User: The target is a HEAT repeat domain-containing protein from Pseudomonas: MIISAEEFINLINSNIETDNRRAITEEADESVWESVIAKYPDYETFILQNETIPPNTINLLSKSKNWKTRHGIAKKRRSDTEILALLSNDEHPIVRQAIASNQKTPHAILKNLCSDTDDRVSRVANYNIRLRPQQ

The starting binder is a nanobody, numbered sequentially: QVQLVETGGGLVQAGGSLRLSCATSGFIFRIADVGWYRQAPGKERELVASIDVYDYAEYADSVKGRFTISRDNAKNTISLEMNSLKPDDTAVYYCNIINLIIRRPDNWGQGTQVTVSS

Co-folded model of the target and the binder:
Amino acid sequence: MIISAEEFINLINSNIETDNRRAITEEADESVWESVIAKYPDYETFILQNETIPPNTINLLSKSKNWKTRHGIAKKRRSDTEILALLSNDEHPIVRQAIASNQKTPHAILKNLCSDTDDRVSRVANYNIRLRPQQ
Amino acid sequence: QVQLVETGGGLVQAGGSLRLSCATSGFIFRIADVGWYRQAPGKERELVASIDVYDYAEYADSVKGRFTISRDNAKNTISLEMNSLKPDDTAVYYCNIINLIIRRPDNWGQGTQVTVSS
């Protein structure tokens, strides 16, 4: 179990593979993840690589001021449909493009992205809507 | 031990294309931001392309539109597709891990020479 924000930072920065594996696979209390966000905001995107982060931590990161963090959330298969809906309207087109690529994105949301004002978002959405299983 | 092995360099005429590959080991590839650097004679090593853990790529202005970085998390490899090559792209190309706080690693590979003739 990862017991502090500083431990997580040290595990991420280590050149030792087993330390990096601990950062990916070990659980931590929600307060540890909150402490990383508060004290080490540049590491927000590394939190997303941990396979055990609870839904409340995912939800908190979906509202990050850092668009790269929101982009990471948009690509995650574990993000629920409410988060996907929120990020489909994100201000940053790269985040919306990630929603258009996410296989968990509901059909109605993907269809709306087909007419997105950003050409890259609309092209990705139009391509992926054709790949979805028909009825 | 982190290891990085660059391949795919060579001599090419201006306007030509090359594809560089980087085999990595000794770290968890899928959690690392990674990139390609180059070093021309008498110059400092510079980052030319980076790709984060979510496949978001950024490029130096000098290569934007001509180079494409990609990563393969299943094979732990980084690729750099270089098109419309110019003599100014002549350099030794290196891959490495990109981190915000880690001291610059001393585990650079040998690199791969790219030479673009006019």
């Amino acid at each position: 179990m990862i017991i502090s924000a500083e431990e997580f930072i040290n595990l991420i920065n280590s050149n030792i593979e087993t330390d990096n594996r601990r950062a990916i696979t070990e659980e931590a209390d929600e307060s540890v993840w909150e402490s990383v966000i508060a004290k080490y905001p540049d590491y927000e995107t590394f939190i997303l690589q941990n396979e055990t982060i609870p839904p409340n931590t995912i939800n908190l990161l979906s509202k990050s001021k850092n668009w790269k963090t929101r982009h990471g959330i948009a690509k995650k298969r574990r993000s629920d449909t409410e988060i996907l809906a929120l990020l489909s309207n994100d201000e940053h087109p790269i985040v919306r493009q990630a929603i258009a690529s996410n296989q968990k994105t509901p059909h109605a949301i993907l269809k709306n992205l087909c007419s997105d004002t950003d050409d890259r978002v609309s092209r990705v959405a139009n391509y992926n809507i054709r790949l979805r299983p028909q009825q | 031990q982190v290891q990085l092995v660059e391949t795919g360099g060579g001599l090419v005429q201006a306007g030509g294309s090359l594809r560089l590959s980087c085999a990595t080991s000794g770290f968890i590839f899928r959690i690392a931001d990674v990139g390609w650097y180059r070093q021309a004679p008498g110059k400092e090593r510079e980052l030319v392309a980076s790709i984060d853990v979510y496949d978001y790529a950024e490029y130096a202005d000098s290569v934007k539109g001509r180079f494409t970085i990609s990563r393969d998390n299943a094979k732990n490899t980084i690729s750099l597709e270089m098109n419309s090559l110019k003599p100014d792209d002549t350099a030794v190309y290196y891959c490495n891990i990109i981190n915000l706080i880690i001291r610059r690693p001393d585990n650079w590979g040998q690199g791969t020479q790219v030479t673009v003739s006019s």

Expert: Every structure and binding outcome here comes from computation rather than experiment.

User: I only have budget for designs predicted to improve binding. Does D52T qualify?

Expert: It doesn't; predicted binding is flat, so the starting nanobody remains the baseline. Neither Asp nor Thr at this CDR2 position holds a steady contact with the target. The binder's Tyr54 loses a backbone hydrogen bond to target Lys75, at no evident cost.

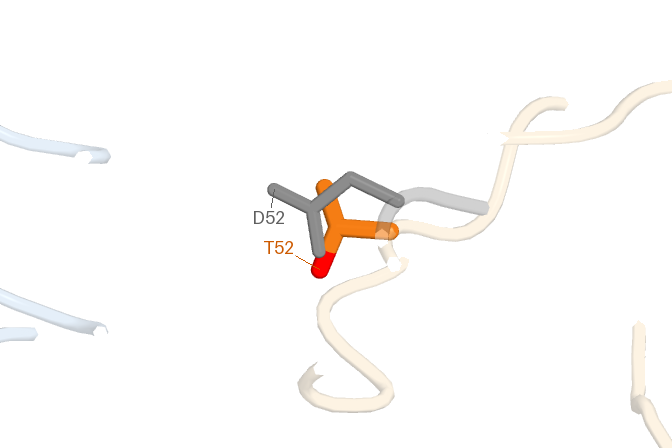
D52T, with no target residue near enough to draw; close-ups show old side chains in gray, new ones in orange and target residues in blue. These views use one predicted model apiece and draw its polar contacts as dashes; the discussion ignores those that don't recur across predictions.

User: Predict the consequence of R30W with V53N for target engagement.

Expert: Probably far weaker engagement. In the baseline, CDR1's Arg30 forms a salt bridge with target Glu51, and CDR2's Val53 rests against target Gln49. This design cannot be placed reliably. Losing the charge or the small nonpolar contact could be responsible, but the replacements can't be separated.

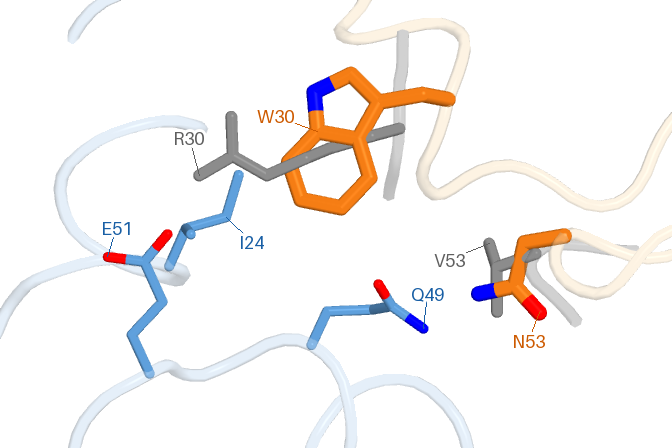
R30W and V53N, with target Ile24, Gln49 and Glu51.

User: How does binding shift, if at all, with Y54R and Y56P?

Expert: It is predicted to shift sharply downward. In CDR2, Tyr54 lies against the target's Leu48, Gly72 and Lys75 and hydrogen-bonds to Gln49, while Tyr56 meets target Trp67, Lys68 and Ile94. No dependable pose emerges without these rings. Arginine would bring positive charge near Lys75, and proline may distort the loop.

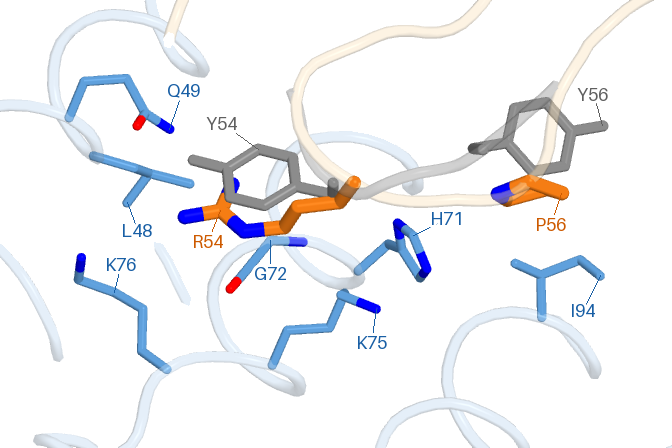
Y54R and Y56P laid onto the baseline pose, with target residues including Leu48, Gln49, Lys75 and Ile94.

User: Does the I28H design show enhanced affinity over the baseline?

Expert: No, predicted affinity is diminished. Ile28 in CDR1 nestles among the target's Glu17, Asn20, Arg21 and Ile24. The histidine design's placement is uncertain, but a flat, polar ring plausibly fits this helical surface less well than an aliphatic side chain.

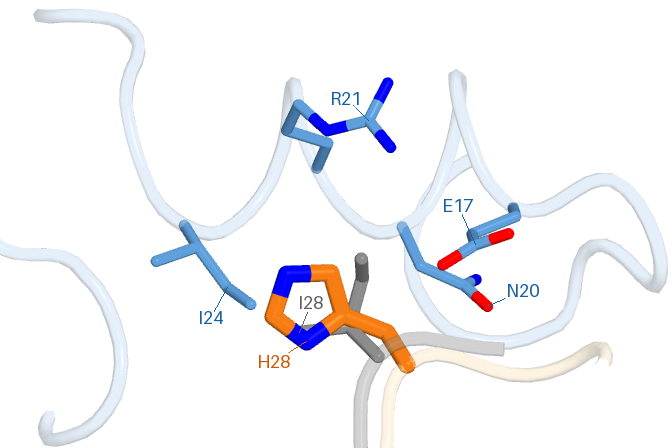
I28H, with target Glu17, Asn20, Arg21 and Ile24.

User: Would Y56W with E58F earn a place in my budget?

Expert: It wouldn't; predicted binding goes down. The design enlarges the CDR2 ring beside target Trp67 and Ile94 and removes Glu58's salt bridge to target Lys68. With no trustworthy pose, crowding and the lost charge both remain possible causes.

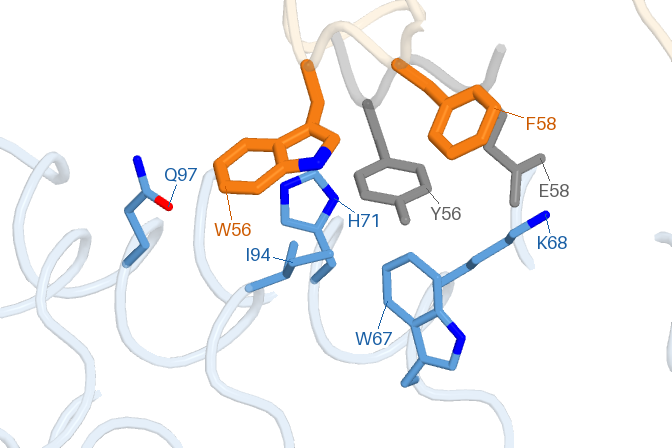
Y56W and E58F, with target residues including Trp67, Lys68 and Ile94.

User: What do you predict for engagement with D55E and I102V?

Expert: Probably no change, so the baseline stays. CDR2 position 55 has no lasting target contact with either acid. In CDR3, Val102 touches target Asn13 as isoleucine does, so the extra carbon seems dispensable.

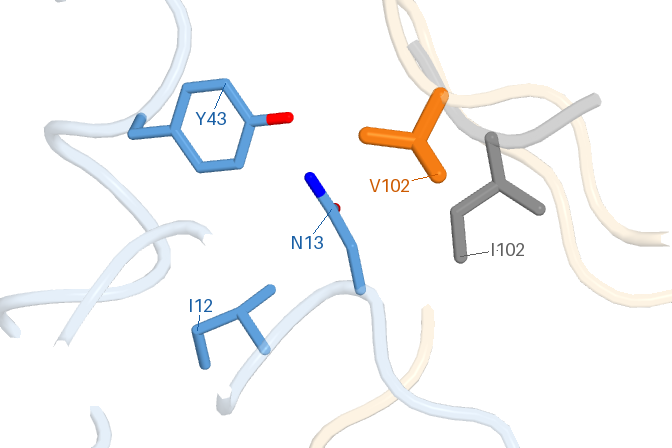
I102V, with target Ile12, Asn13 and Tyr43.

User: Can you tell me how binding shifts with I28A and R30G?

Expert: The predicted shift is downward, and the pose is unresolved. Both replacements strip CDR1: alanine has little of the bulk that Ile28 sets against target Asn20, Arg21 and Ile24, and glycine cannot pair with target Glu51. Either loss could matter.

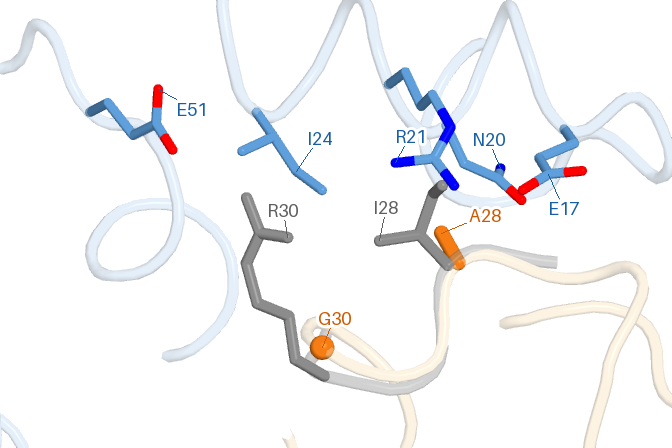
I28A and R30G, with target residues including Asn20, Arg21, Ile24 and Glu51.

User: Is affinity enhanced over the baseline with Y54H?

Expert: No, it is predicted to be greatly diminished, with no reliable pose. This lone replacement shows how sensitive CDR2 position 54 is. The site formed by target Leu48, Gly72 and Lys75 seems to need a larger, less polar ring than histidine's.

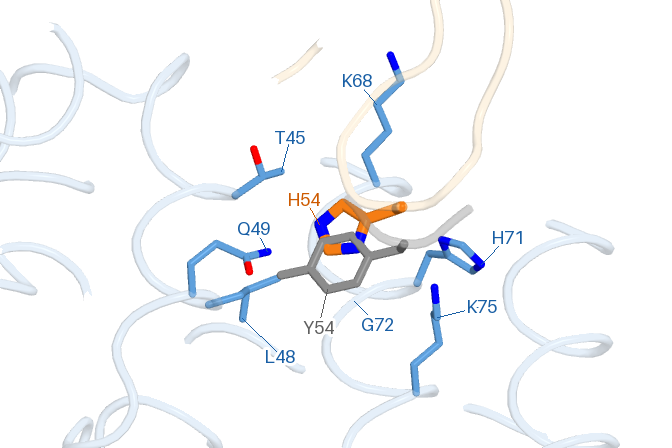
Y54H, with target residues including Leu48, Gln49, Gly72 and Lys75.

User: On the same budget, does I28L qualify?

Expert: It qualifies; predicted binding goes up, and this becomes the baseline. Leu28 keeps CDR1's contacts with target Asn20, Arg21 and Ile24 but drops Glu17. The contacts alone don't explain the gain; leucine's different branching may simply fit the helix better.

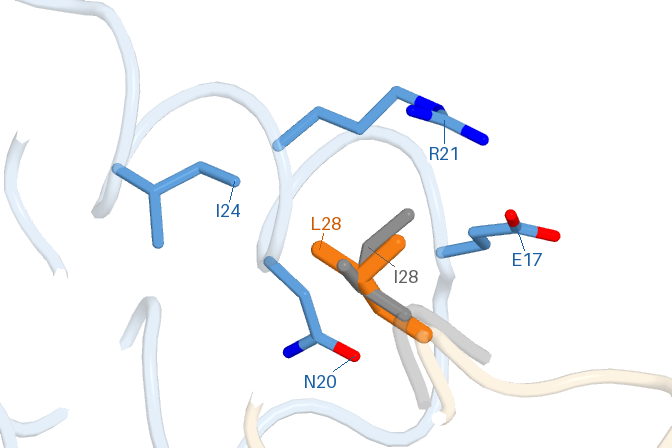
I28L, with target Glu17, Asn20, Arg21 and Ile24.

User: Predict what Y56E does to engagement.

Expert: Probably weaker engagement. Tyr56 in CDR2 leans on target Trp67 and Ile94, whereas Glu56 meets target His71 and forms a salt bridge with Lys75. The binder's Tyr54 also loses target Leu48, though Leu28 gains a backbone hydrogen bond to target Asn20. The new polar contacts apparently don't repay the lost hydrophobic packing.

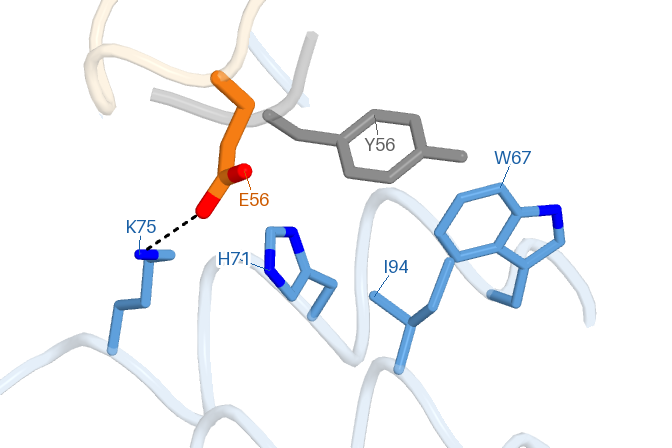
Y56E, with target Trp67, His71, Lys75 and Ile94.

User: Does binding shift at all with R103K and P105L?

Expert: It isn't predicted to shift, and neither replacement is kept. In CDR3, position 103 has no steady partner before or after, and 105 only grazes target Asn15. The binder's Ile101 picks up target Phe46 while Ile102 loses target Asn13, perhaps an even trade.

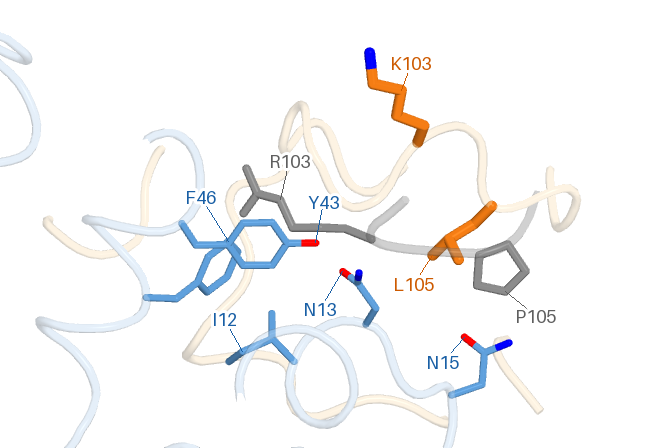
P105L and R103K, with target residues including Asn13, Asn15 and Phe46.

User: Does Y54F with I101P show enhanced affinity?

Expert: Yes, predicted affinity is enhanced, and both join the baseline. Phe54 gives up tyrosine's hydrogen bonds but keeps target Leu48, Gly72 and Lys75 and adds Thr45, suggesting that the ring matters more than the hydroxyl. In CDR3, Pro101 meets target Tyr43, where Ile101 has no stable contact in the Leu28 design, and Ile102 gains target Phe46. Neither replacement can take the credit alone.

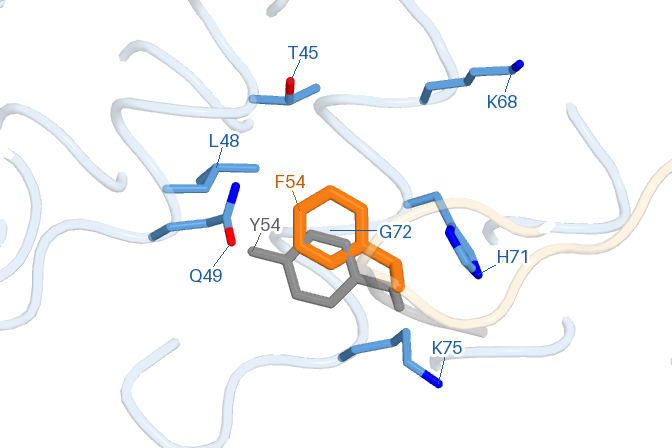
Y54F, with target residues including Thr45, Leu48, Gly72 and Lys75.

User: Is N99E with P101L worth my budget?

Expert: It isn't; predicted binding goes down. In CDR3, Glu99 loses asparagine's faint touch on target Phe46, while Leu101 still meets target Tyr43. The binder's Ile102 loses target Ile12 and Phe46, although Leu100 gains Phe46 and Arg103 reaches target Ile12 and Asn13. Proline may hold a better loop shape, or the added charge may be unwelcome.

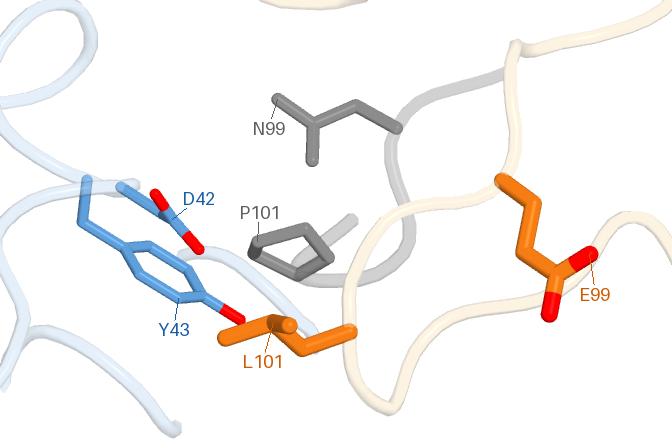
P101L and N99E, with the old binder laid onto the new pose beside target Asp42 and Tyr43.

User: What is the consequence of V53T and F54D for engagement?

Expert: Probably much weaker engagement. In CDR2, Thr53 adds a hydrogen bond to target Gln49, and Asp54 forms a salt bridge with target Lys75. But position 54 loses target Thr45, Leu48 and Gly72, and the binder's Tyr56 trades target Trp67 for His71. Given the histidine result, the missing phenyl ring is the likelier cause.

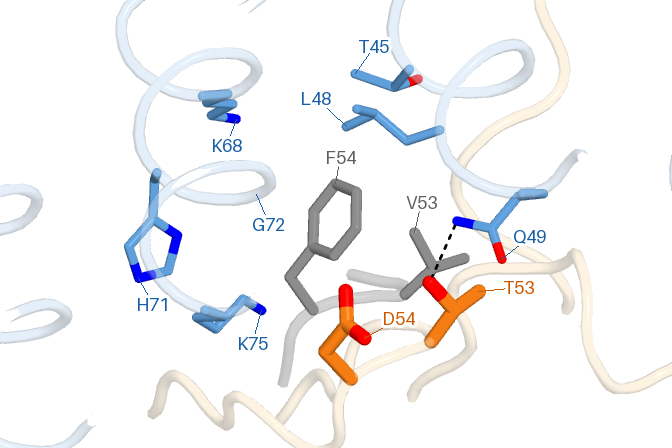
F54D and V53T, with target residues including Thr45, Leu48, Gln49 and Lys75.

User: Which way, if any, does binding shift with R30K and I31T?

Expert: Downward, by prediction. In CDR1, Lys30 swaps the salt bridge with target Glu51 for a backbone hydrogen bond to Gln49 and, like arginine, sits near the target's positive Arg21. Thr31 keeps target Ile24 but loses Asn20 and Gln49. The binder's Pro101 and Ile102 also lose their packing, so despite small gains elsewhere, the effect may spread beyond CDR1.

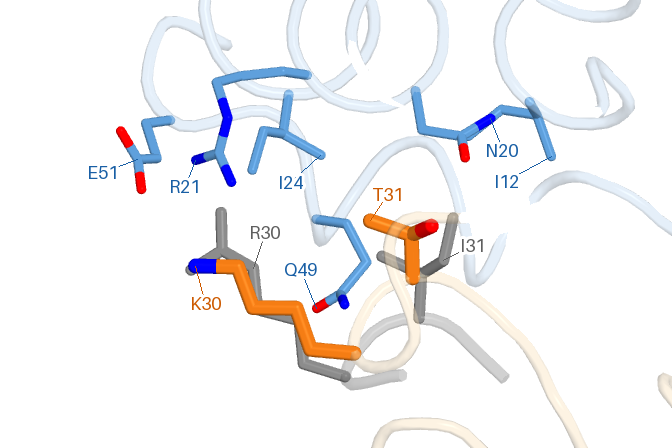
I31T and R30K, with target residues including Asn20, Arg21, Ile24, Gln49 and Glu51.

User: Does A32L with I102G have enhanced affinity over the baseline?

Expert: Yes, enhanced in the prediction, and both are kept. In CDR1, Leu32 reaches target Phe46, where alanine has no steady contact. In CDR3, Gly102 gives up packing against target Ile12 and Phe46 but makes a backbone hydrogen bond to Tyr43. The binder's Leu100 gains Phe46, and Arg103 touches target Asn13 and hydrogen-bonds to the Ile12 backbone. Glycine may let the loop settle while leucine covers Phe46, though their effects aren't isolated.

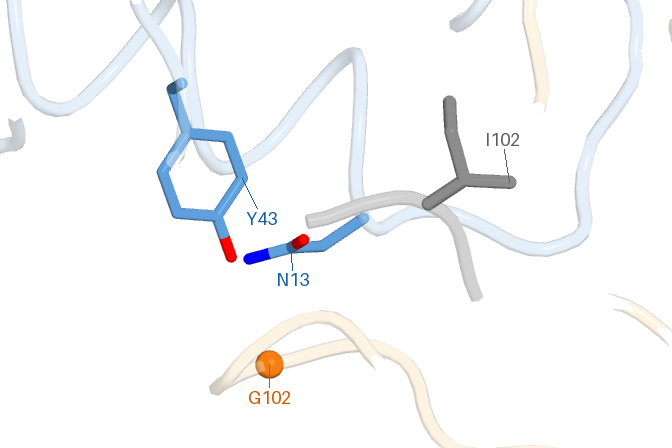
I102G, with the old binder laid onto the new pose beside target Asn13 and Tyr43.

User: Which design is best overall?

Expert: The one carrying I28L, A32L, Y54F, I101P and I102G. It is predicted to bind far better than the start, with a confidently modelled interface: QVQLVETGGGLVQAGGSLRLSCATSGFLFRILDVGWYRQAPGKERELVASIDVFDYAEYADSVKGRFTISRDNAKNTISLEMNSLKPDDTAVYYCNIINLPGRRPDNWGQGTQVTVSS

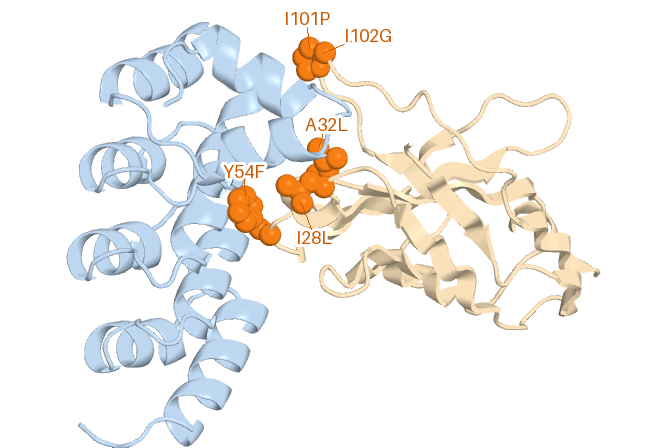
The final complex, with the target pale blue, the binder pale orange and the replaced side chains as orange spheres.

User: What does this target want from a binder?

Expert: The predictions favor nonpolar packing from all three loops. In CDR2, they favor Phe or Tyr at 54, against target Leu48, Gly72 and Lys75, and Tyr56 against target Trp67 and Ile94. Alongside, Val53 meets target Gln49 and Glu58 pairs with target Lys68.

In CDR1, they favor aliphatic side chains: Leu28 and Ile31 on the target helix bearing Asn20, Arg21 and Ile24, and Leu32 on target Phe46. Arg30 stays, but its role is uncertain, since its salt bridge is absent from the final model.

In CDR3, the favored combination sets Leu100, Pro101 and Gly102 around target Tyr43, with Arg103 hydrogen-bonding to target Asn20 and the backbone of Ile12 and Ser14.

The predictions argue against histidine at binder positions 28 or 54, and against trading the ring at 54 or 56 for a charge, even when that creates a salt bridge.